# Substitutions in a minibinder against the lipoprotein Blc

The target was the bacterial outer membrane lipoprotein Blc: MRQLSVLLLAFLLGGCMSGARKEPLPTVASVDLQRMMGDWYVIANIPPWIEKDAVNSVENYRLDEDGNIPTTFTYRKKTFDGPRRKMTSKAFVVNRQTHAEWGVQFIWPIKAEYLIVWLADDYSVVIVGRSKRDYLWLMARRPQIPEAQLRELRQRITAMGYDVSKLRLVPQRWPEVPEKQ

The starting binder was: LEEFKKALEKILEIILEYAKSPEEARRKMMSLKIVVMELDDPEIIEAAEKLLDEYDEKVDELEEEEEEQ

Modelled complex:
């Protein structure tokens, strides 16, 4: 009977879902937005082009009166005494049930997807990803995390469908030195 | 591919000309990158990243000139 062959083929195709980069990337079930605010040190990332050589990268989130999230991203280019750069944006909470899906807007009307895909219970470490698995940020409240934790989180990032070989460790050295020039 | 690179280069020149600050130029370049990502073509995305790197250096040169004033 051809029905059994069709069911077997559909089952095999379903098993290939593990290779689909565009499958939904699940978020955490709930985020307390107030606890997400403040400074986040970027520990590691799969960076967009502008962040590829950044050091001392820090994201700052604030919650405004409209429930939106003005953001400030600061970093040094290439070296700890390199030019300091700042880039501002505004994040909009897309999923109001979870607070774990934001749209980040640099210039109206374009919003970049921002998914909170893992968050430590104490809000000390977070992983932000995207459905395309193109970029990722591993961020922490402190400029370093334990090596054992980083190793565990690398495994989690791989399980999410990311190419973890693209993960860059972001150099963090604090306090900052004066800018050269 | 070459036609895309020429078109992108023209857009980037406009961004440098019209942006009011280095930060605004970079925000526009980031937004452009987001749009390019929607094409979902690795060759186009890689070419765009290379061109964006070149123009980021141009933004740095303009920023240095402003700081020297």
């Amino acid at each position: 009977m051809r029905q059994l062959s069709v069911l077997l083929l559909a089952f095999l195709l379903g098993g290939c879902m593990s290779g689909a980069r565009k499958e939904p990337l699940p978020t955490v079930a709930s985020v307390d937005l107030q606890r997400m605010m403040g400074d986040w040190y970027v520990i590691a990332n799969i960076p967009p082009w502008i962040e590829k050589d950044a050091v001392n990268s820090v994201e700052n989130y604030r919650l405004d009166e409209d429930g939106n999230i003005p953001t400030t991203f600061t970093y040094r280019k290439k070296t700890f005494d390199g030019p300091r750069r700042k880039m501002t944006s505004k994040a909009f909470v897309v999923n109001r049930q979870t607070h774990a899906e934001w749209g980040v807007q640099f210039i109206w009307p374009i919003k970049a997807e921002y998914l909170i895909v893992w968050l430590a219970d104490d809000y000390s470490v977070v992983i932000v990803g995207r459905s395309k698995r193109d970029y990722l940020w591993l961020m922490a409240r402190r400029p370093q995390i334990p090596e054992a934790q980083l190793r565990e989180l690398r495994q989690r990032i791989t399980a999410m469908g990311y190419d973890v070989s693209k993960l860059r460790l972001v150099p963090q050295r604090w306090p900052e030195v004066p800018e050269k020039q | 591919l070459e036609e895309f690179k020429k078109a992108l280069e023209k857009i980037l020149e406009i961004i440098l000309e019209y942006a009011k600050s280095p930060e605004e130029a970079r925000r526009k370049m980031m937004s452009l990158k987001i749009v390019v990502m929607e094409l979902d073509d690795p060759e186009i995305i890689e070419a765009a990243e290379k061109l964006l790197d070149e123009y980021d250096e141009k933004v740095d040169e303009l920023e240095e000139e402003e700081e020297e004033q």

All structures and binding effects here were a model's best guesses, computed rather than measured.

## Step 1: Met29 to Ser and Asp56 to Trp

Carrying Met29 to Ser and Asp56 to Trp, the modelled complex appeared less stable than with the starting binder, which remained the reference (the best design so far). Met29 had rested against target Trp49, and Asp56 had formed salt bridges with target Lys77 and Arg85. The variant could not be placed reliably, and either loss could have been responsible.

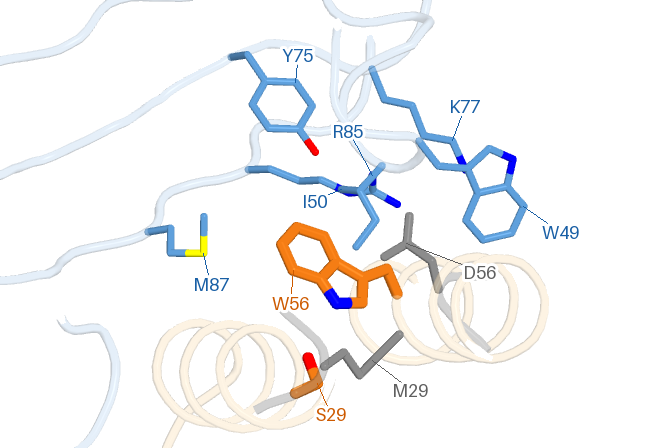
Asp56 to Trp and Met29 to Ser (old side chains gray, new orange), with target residues including Trp49, Lys77 and Arg85 in blue. The close-ups each come from a single predicted structure, whose polar contacts are dashed; the text goes by what most predictions agree on, which may be fewer bonds.

## Step 2: Val35 to Ile and Glu64 to Ser

In the computed complex, the variant with Val35 to Ile and Glu64 to Ser bound about as favorably as the reference. Both side chains at position 35 met target Ile110, while position 64 made no consistent contact either way. Neither substitution was kept.

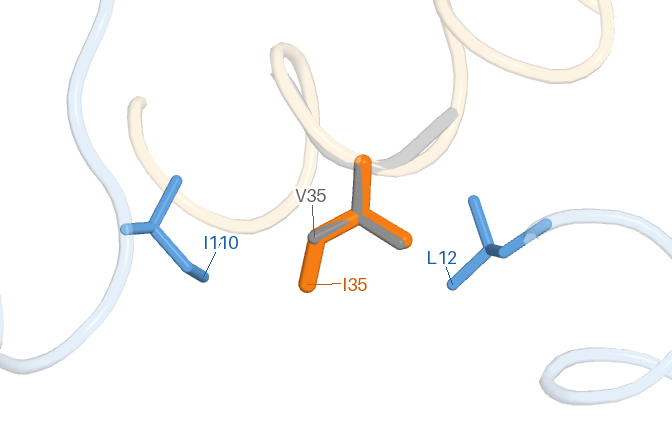
Val35 to Ile with target Leu12 and Ile110, the old binder overlaid on the new pose.

## Step 3: Arg27 to Ser and Asp56 to Phe

Versus the reference, Arg27 to Ser with Asp56 to Phe was predicted to bind worse and was dropped. Arg27 had lain across target Met87, Phe106 and Ile107, hydrogen bonding to the Phe106 backbone. No dependable pose emerged, but serine probably covered less of that surface, and phenylalanine could not replace Asp56's salt bridges.

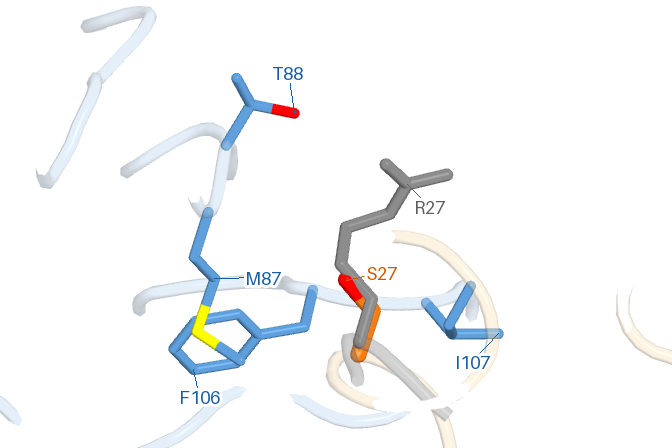
Arg27 to Ser with target Met87, Thr88, Phe106 and Ile107.

## Step 4: Asp56 to Glu

Asp56 to Glu alone gave what was expected to be a poorer binder, so aspartate stayed. The charge was preserved, yet the variant's placement became uncertain. One extra methylene may have misaligned the carboxylate with target Lys77 and Arg85.

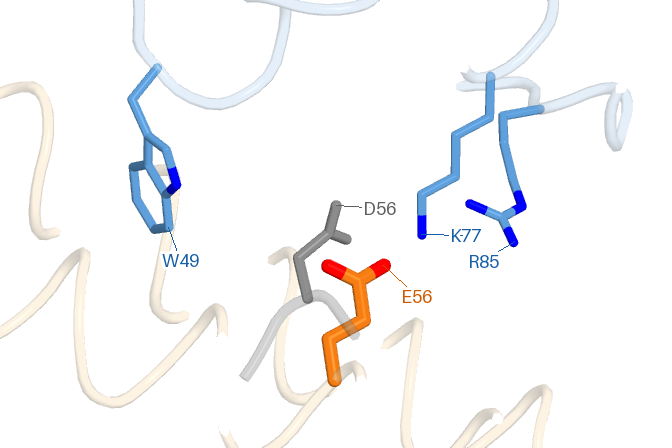
Asp56 to Glu with target Trp49, Lys77 and Arg85.

## Step 5: Glu38 to Asp and Asp56 to Glu

With Glu38 to Asp and Asp56 to Glu, the binder was predicted to hold the target less avidly, and the reference stood. Glu38 had only grazed target Lys132. The binding geometry was again unresolved, so shortening that residue did not appear to rescue Glu56.

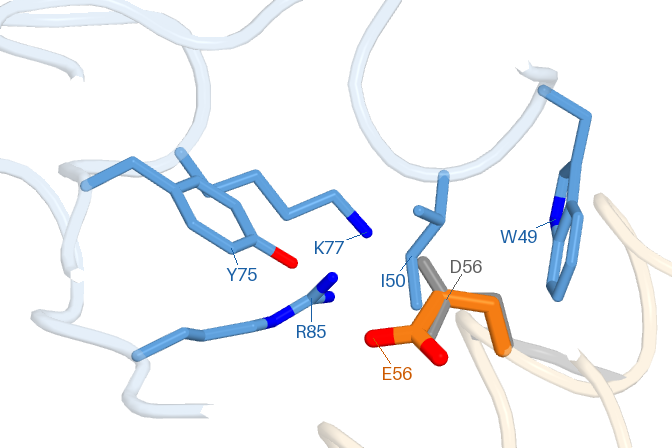
Asp56 to Glu with target Trp49, Lys77 and Arg85, the variant overlaid on the earlier pose.

## Step 6: Lys28 to His

Carrying Lys28 to His, the modelled complex appeared less stable, so lysine was retained. Lys28 had leaned on target Ile107. A shorter, stiffer histidine may have suited that contact poorly, though there was no trustworthy pose to confirm it.

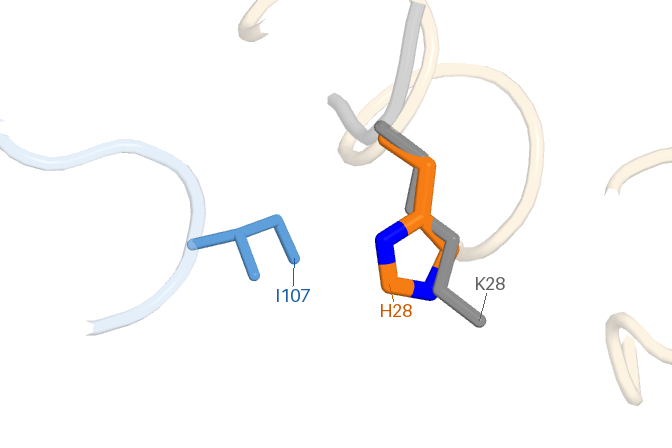
Lys28 to His with target Ile107, the variant overlaid on the earlier pose.

## Step 7: Met37 to Leu and Asp53 to Glu

In the computed complex, the variant with Met37 to Leu and Asp53 to Glu bound more favorably and became the reference. Met37 had sat against target Asp134 and Tyr135, whereas leucine only brushed these, Arg130 and Lys132. Glu53 kept the salt bridge to target Lys52 and added packing against it and Trp49, while binder Asp60 settled against target Lys77. Glutamate's longer reach plausibly helped, but neither substitution was tested alone.

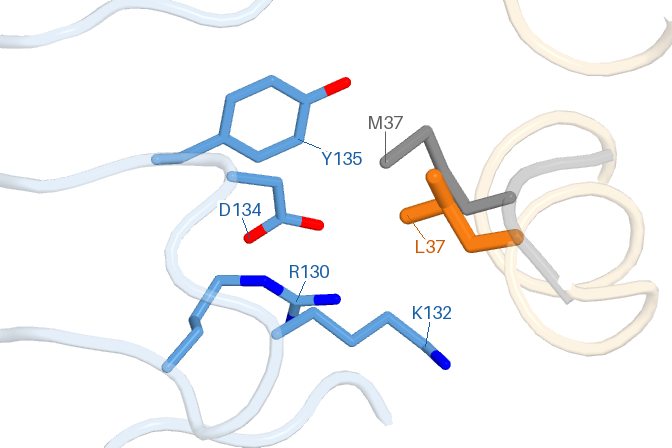
Met37 to Leu with target Arg130, Lys132, Asp134 and Tyr135.

## Step 8: Asp40 to Glu

Versus the new reference, Asp40 to Glu was predicted to bind about equally well and was not adopted. This loop position went from skimming target Lys132 to resting against it. Binder Glu38 gained a salt bridge to that lysine, and binder Glu49 met target Trp49. The contacts did not explain why no benefit followed.

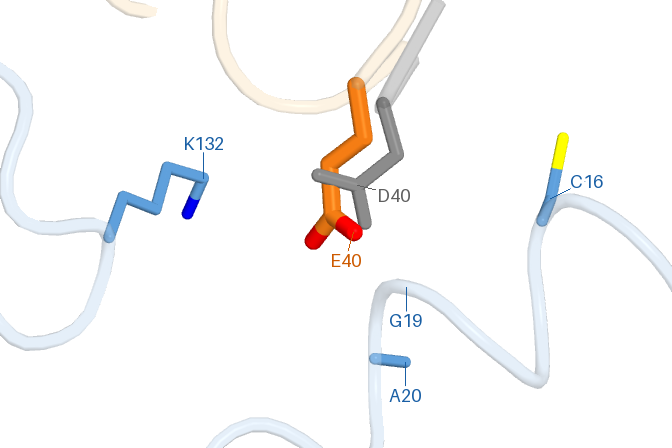
Asp40 to Glu with target Cys16, Gly19, Ala20 and Lys132.

## Step 9: Glu38 to Asp and Asp40 to Pro

Glu38 to Asp with Asp40 to Pro gave a far poorer predicted binder, which was discarded. Both original residues had made only glancing contact with target Lys132, so lost contacts explained little. The variant had no reliable placement, perhaps because proline distorted the loop after helix 2.

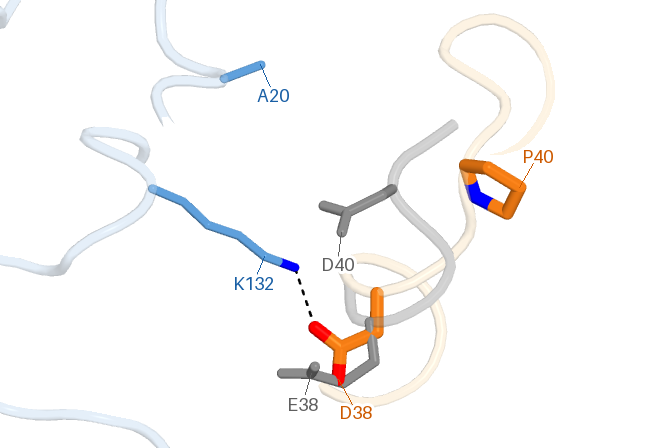
Glu38 to Asp and Asp40 to Pro with target Ala20 and Lys132.

## Step 10: Glu23 to Ser and Ile34 to Leu

With Glu23 to Ser and Ile34 to Leu, the binder was expected to bind far less avidly, and neither was kept. Glu23 had hydrogen bonded to target Thr88, and Ile34 had nestled among target Phe106, Ile110 and Ala112. With the new pose uncertain, serine's short reach and leucine's different branching were both possible causes.

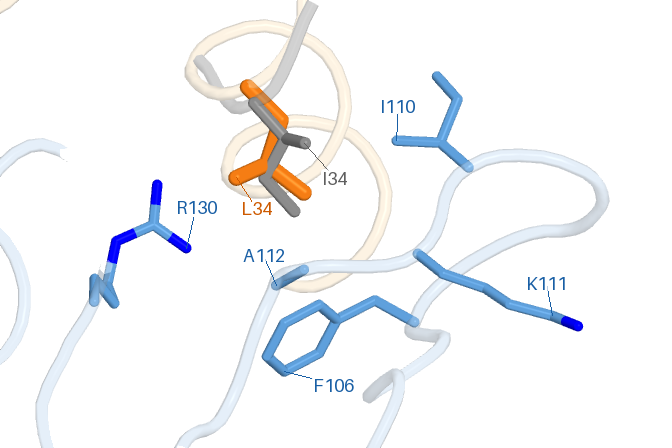
Ile34 to Leu with target Phe106, Ile110 and Ala112.

## Step 11: Asp56 to Gln

Carrying Asp56 to Gln, the modelled complex appeared less stable, and the reference held. Neutral glutamine could not reproduce the salt bridge to target Lys77, and no clear binding mode emerged. Trp, Phe, Glu and Gln had all fallen short here, suggesting a need for a short acidic side chain.

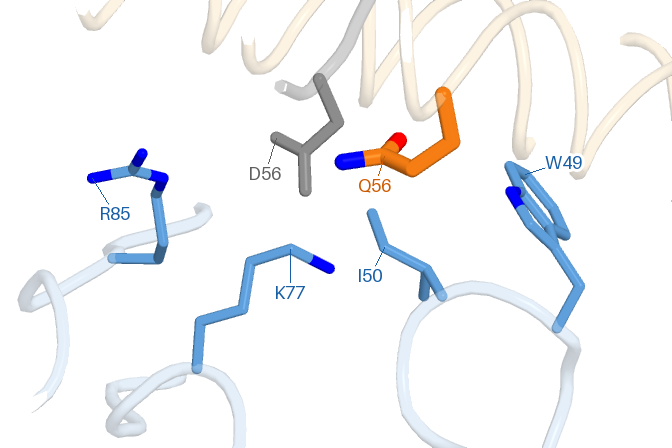
Asp56 to Gln with target Trp49, Ile50, Lys77 and Arg85.

## Step 12: Ser31 to Val

The Ser31 to Val variant was computed to bind far less favorably and was set aside. Ser31 had sat against target Ile107 and hydrogen bonded to its backbone. Valine removed the hydroxyl and may have crowded the target loop, although its placement was too uncertain to tell.

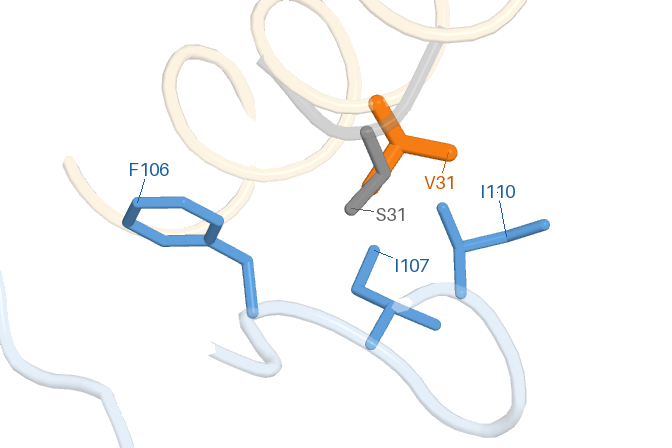
Ser31 to Val with target Phe106, Ile107 and Ile110.

## Step 13: Arg27 to Lys and Glu68 to Ala

Versus the reference, Arg27 to Lys with Glu68 to Ala was predicted to bind better, and both were carried forward. Lysine preserved the packing against target Met87, Phe106 and Ile107 and added hydrogen bonds to the Thr88 side chain and backbone, although binder Ser31 lost its hydrogen bond. Position 68 had no lasting target contact before or after. The new bonds offered a plausible explanation, but the two effects were not separated.

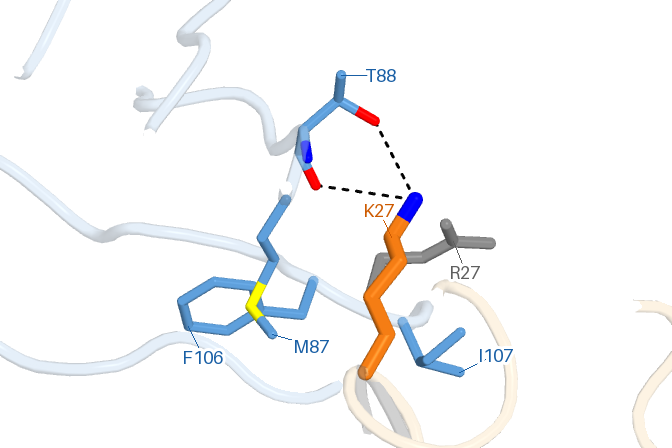
Arg27 to Lys with target Met87, Thr88, Phe106 and Ile107.

## Step 14: Lys33 to Arg and Glu57 to Arg

Lys33 to Arg with Glu57 to Arg gave what was expected to be a far poorer binder, and both were dropped. Arg33 kept the hydrogen bond to target Tyr135 and added packing against it and Trp49. Arg57 lost glutamate's salt bridge to target Lys77. Reversing a charge beside that lysine may have been costly, though Arg33 could not be ruled out.

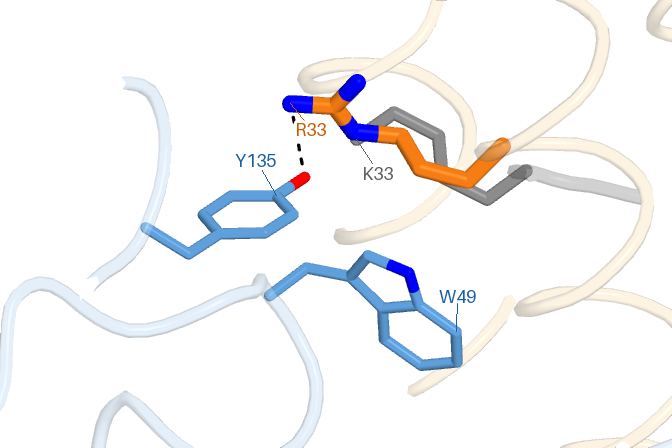
Lys33 to Arg with target Trp49 and Tyr135.

## Step 15: Glu23 to Ser

With Glu23 to Ser alone, the binder was predicted to bind far less avidly, so glutamate stayed. Glu23 had lain against target Met87 and hydrogen bonded to both the side chain and backbone of Thr88, while serine merely brushed target Lys86. It seemed too short to anchor this end of helix 2. That loss could have accounted for step 10, leaving the effect of Ile34 to Leu unknown.

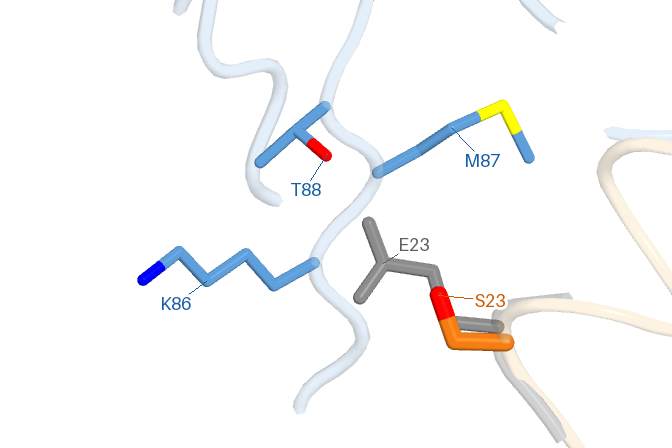
Glu23 to Ser with target Lys86, Met87 and Thr88.

## Step 16: Met29 to Phe

Carrying Met29 to Phe, the modelled complex appeared less stable, and methionine was retained. Both side chains met target Trp49, so the contacts did not explain the difference. Flexible methionine may have fitted the indole better than a rigid ring.

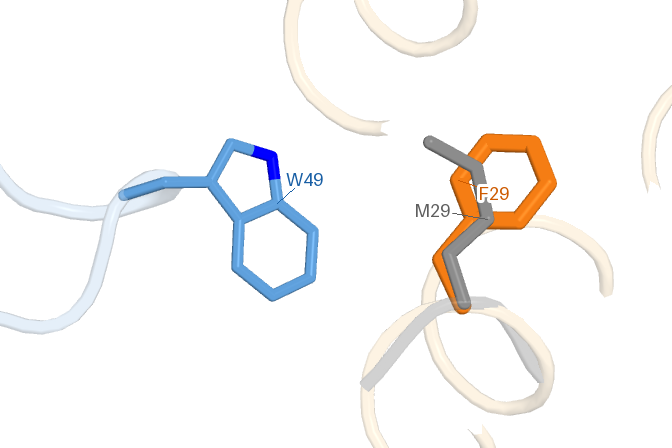
Met29 to Phe with target Trp49.

## Step 17: Lys33 to Leu

In the computed complex, the Lys33 to Leu variant bound far more favorably and became the reference. It traded a hydrogen bond to target Tyr135 for packing against both Trp49 and Tyr135. Leucine probably suited these aromatic rings because it covered them without the cost of burying a charge, which Arg33 might still have paid.

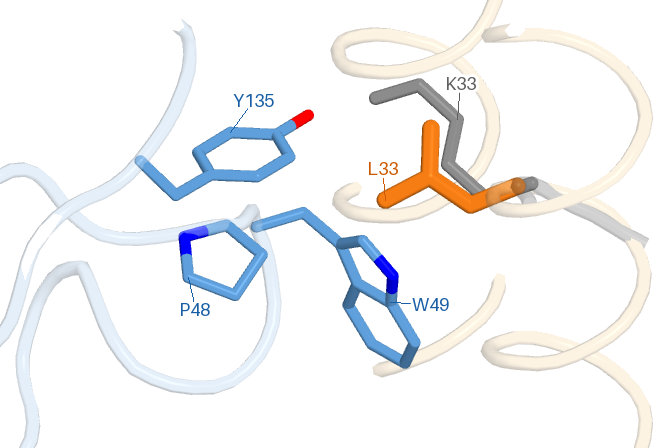
Lys33 to Leu with target Pro48, Trp49 and Tyr135.

## The final design and what the predictions favored

The best design combined Arg27 to Lys, Lys33 to Leu, Met37 to Leu, Asp53 to Glu and Glu68 to Ala, and was predicted to bind far better than the start.

Its sequence was: LEEFKKALEKILEIILEYAKSPEEARKKMMSLLIVVLELDDPEIIEAAEKLLEEYDEKVDELEEEEEAQ

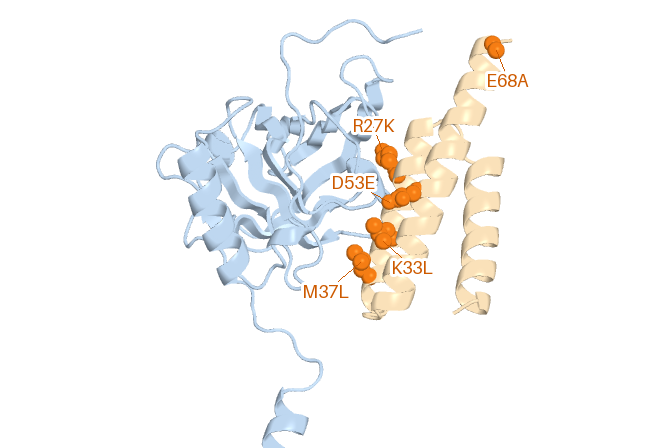
The final complex, with the target pale blue, the binder pale orange and the substituted side chains as orange spheres.

On binder helix 2, the predictions favored an aliphatic face: Met29, Met30 and Leu33 against target Trp49, Leu33 and Leu37 against target Tyr135, and Ile34 against target Phe106, Ile110 and Ala112. Beside it, Glu23 and Lys27 supplied long polar side chains that reached target Thr88, while Lys28 and the small Ser31 fitted against target Ile107.

On helix 3, they favored acids facing the target's basic residues: Glu53 for target Lys52, and Asp56, Glu57 and Asp60 for target Lys77 and Arg85. Binder Glu49 also hydrogen bonded to target Tyr135 and the Trp49 backbone.

The predictions argued against replacing Asp56, even with glutamate, and against Ser23, His28, Phe29 or Val31 in the binder. Pro40 and Arg57 also looked risky, though each was tested only alongside another substitution.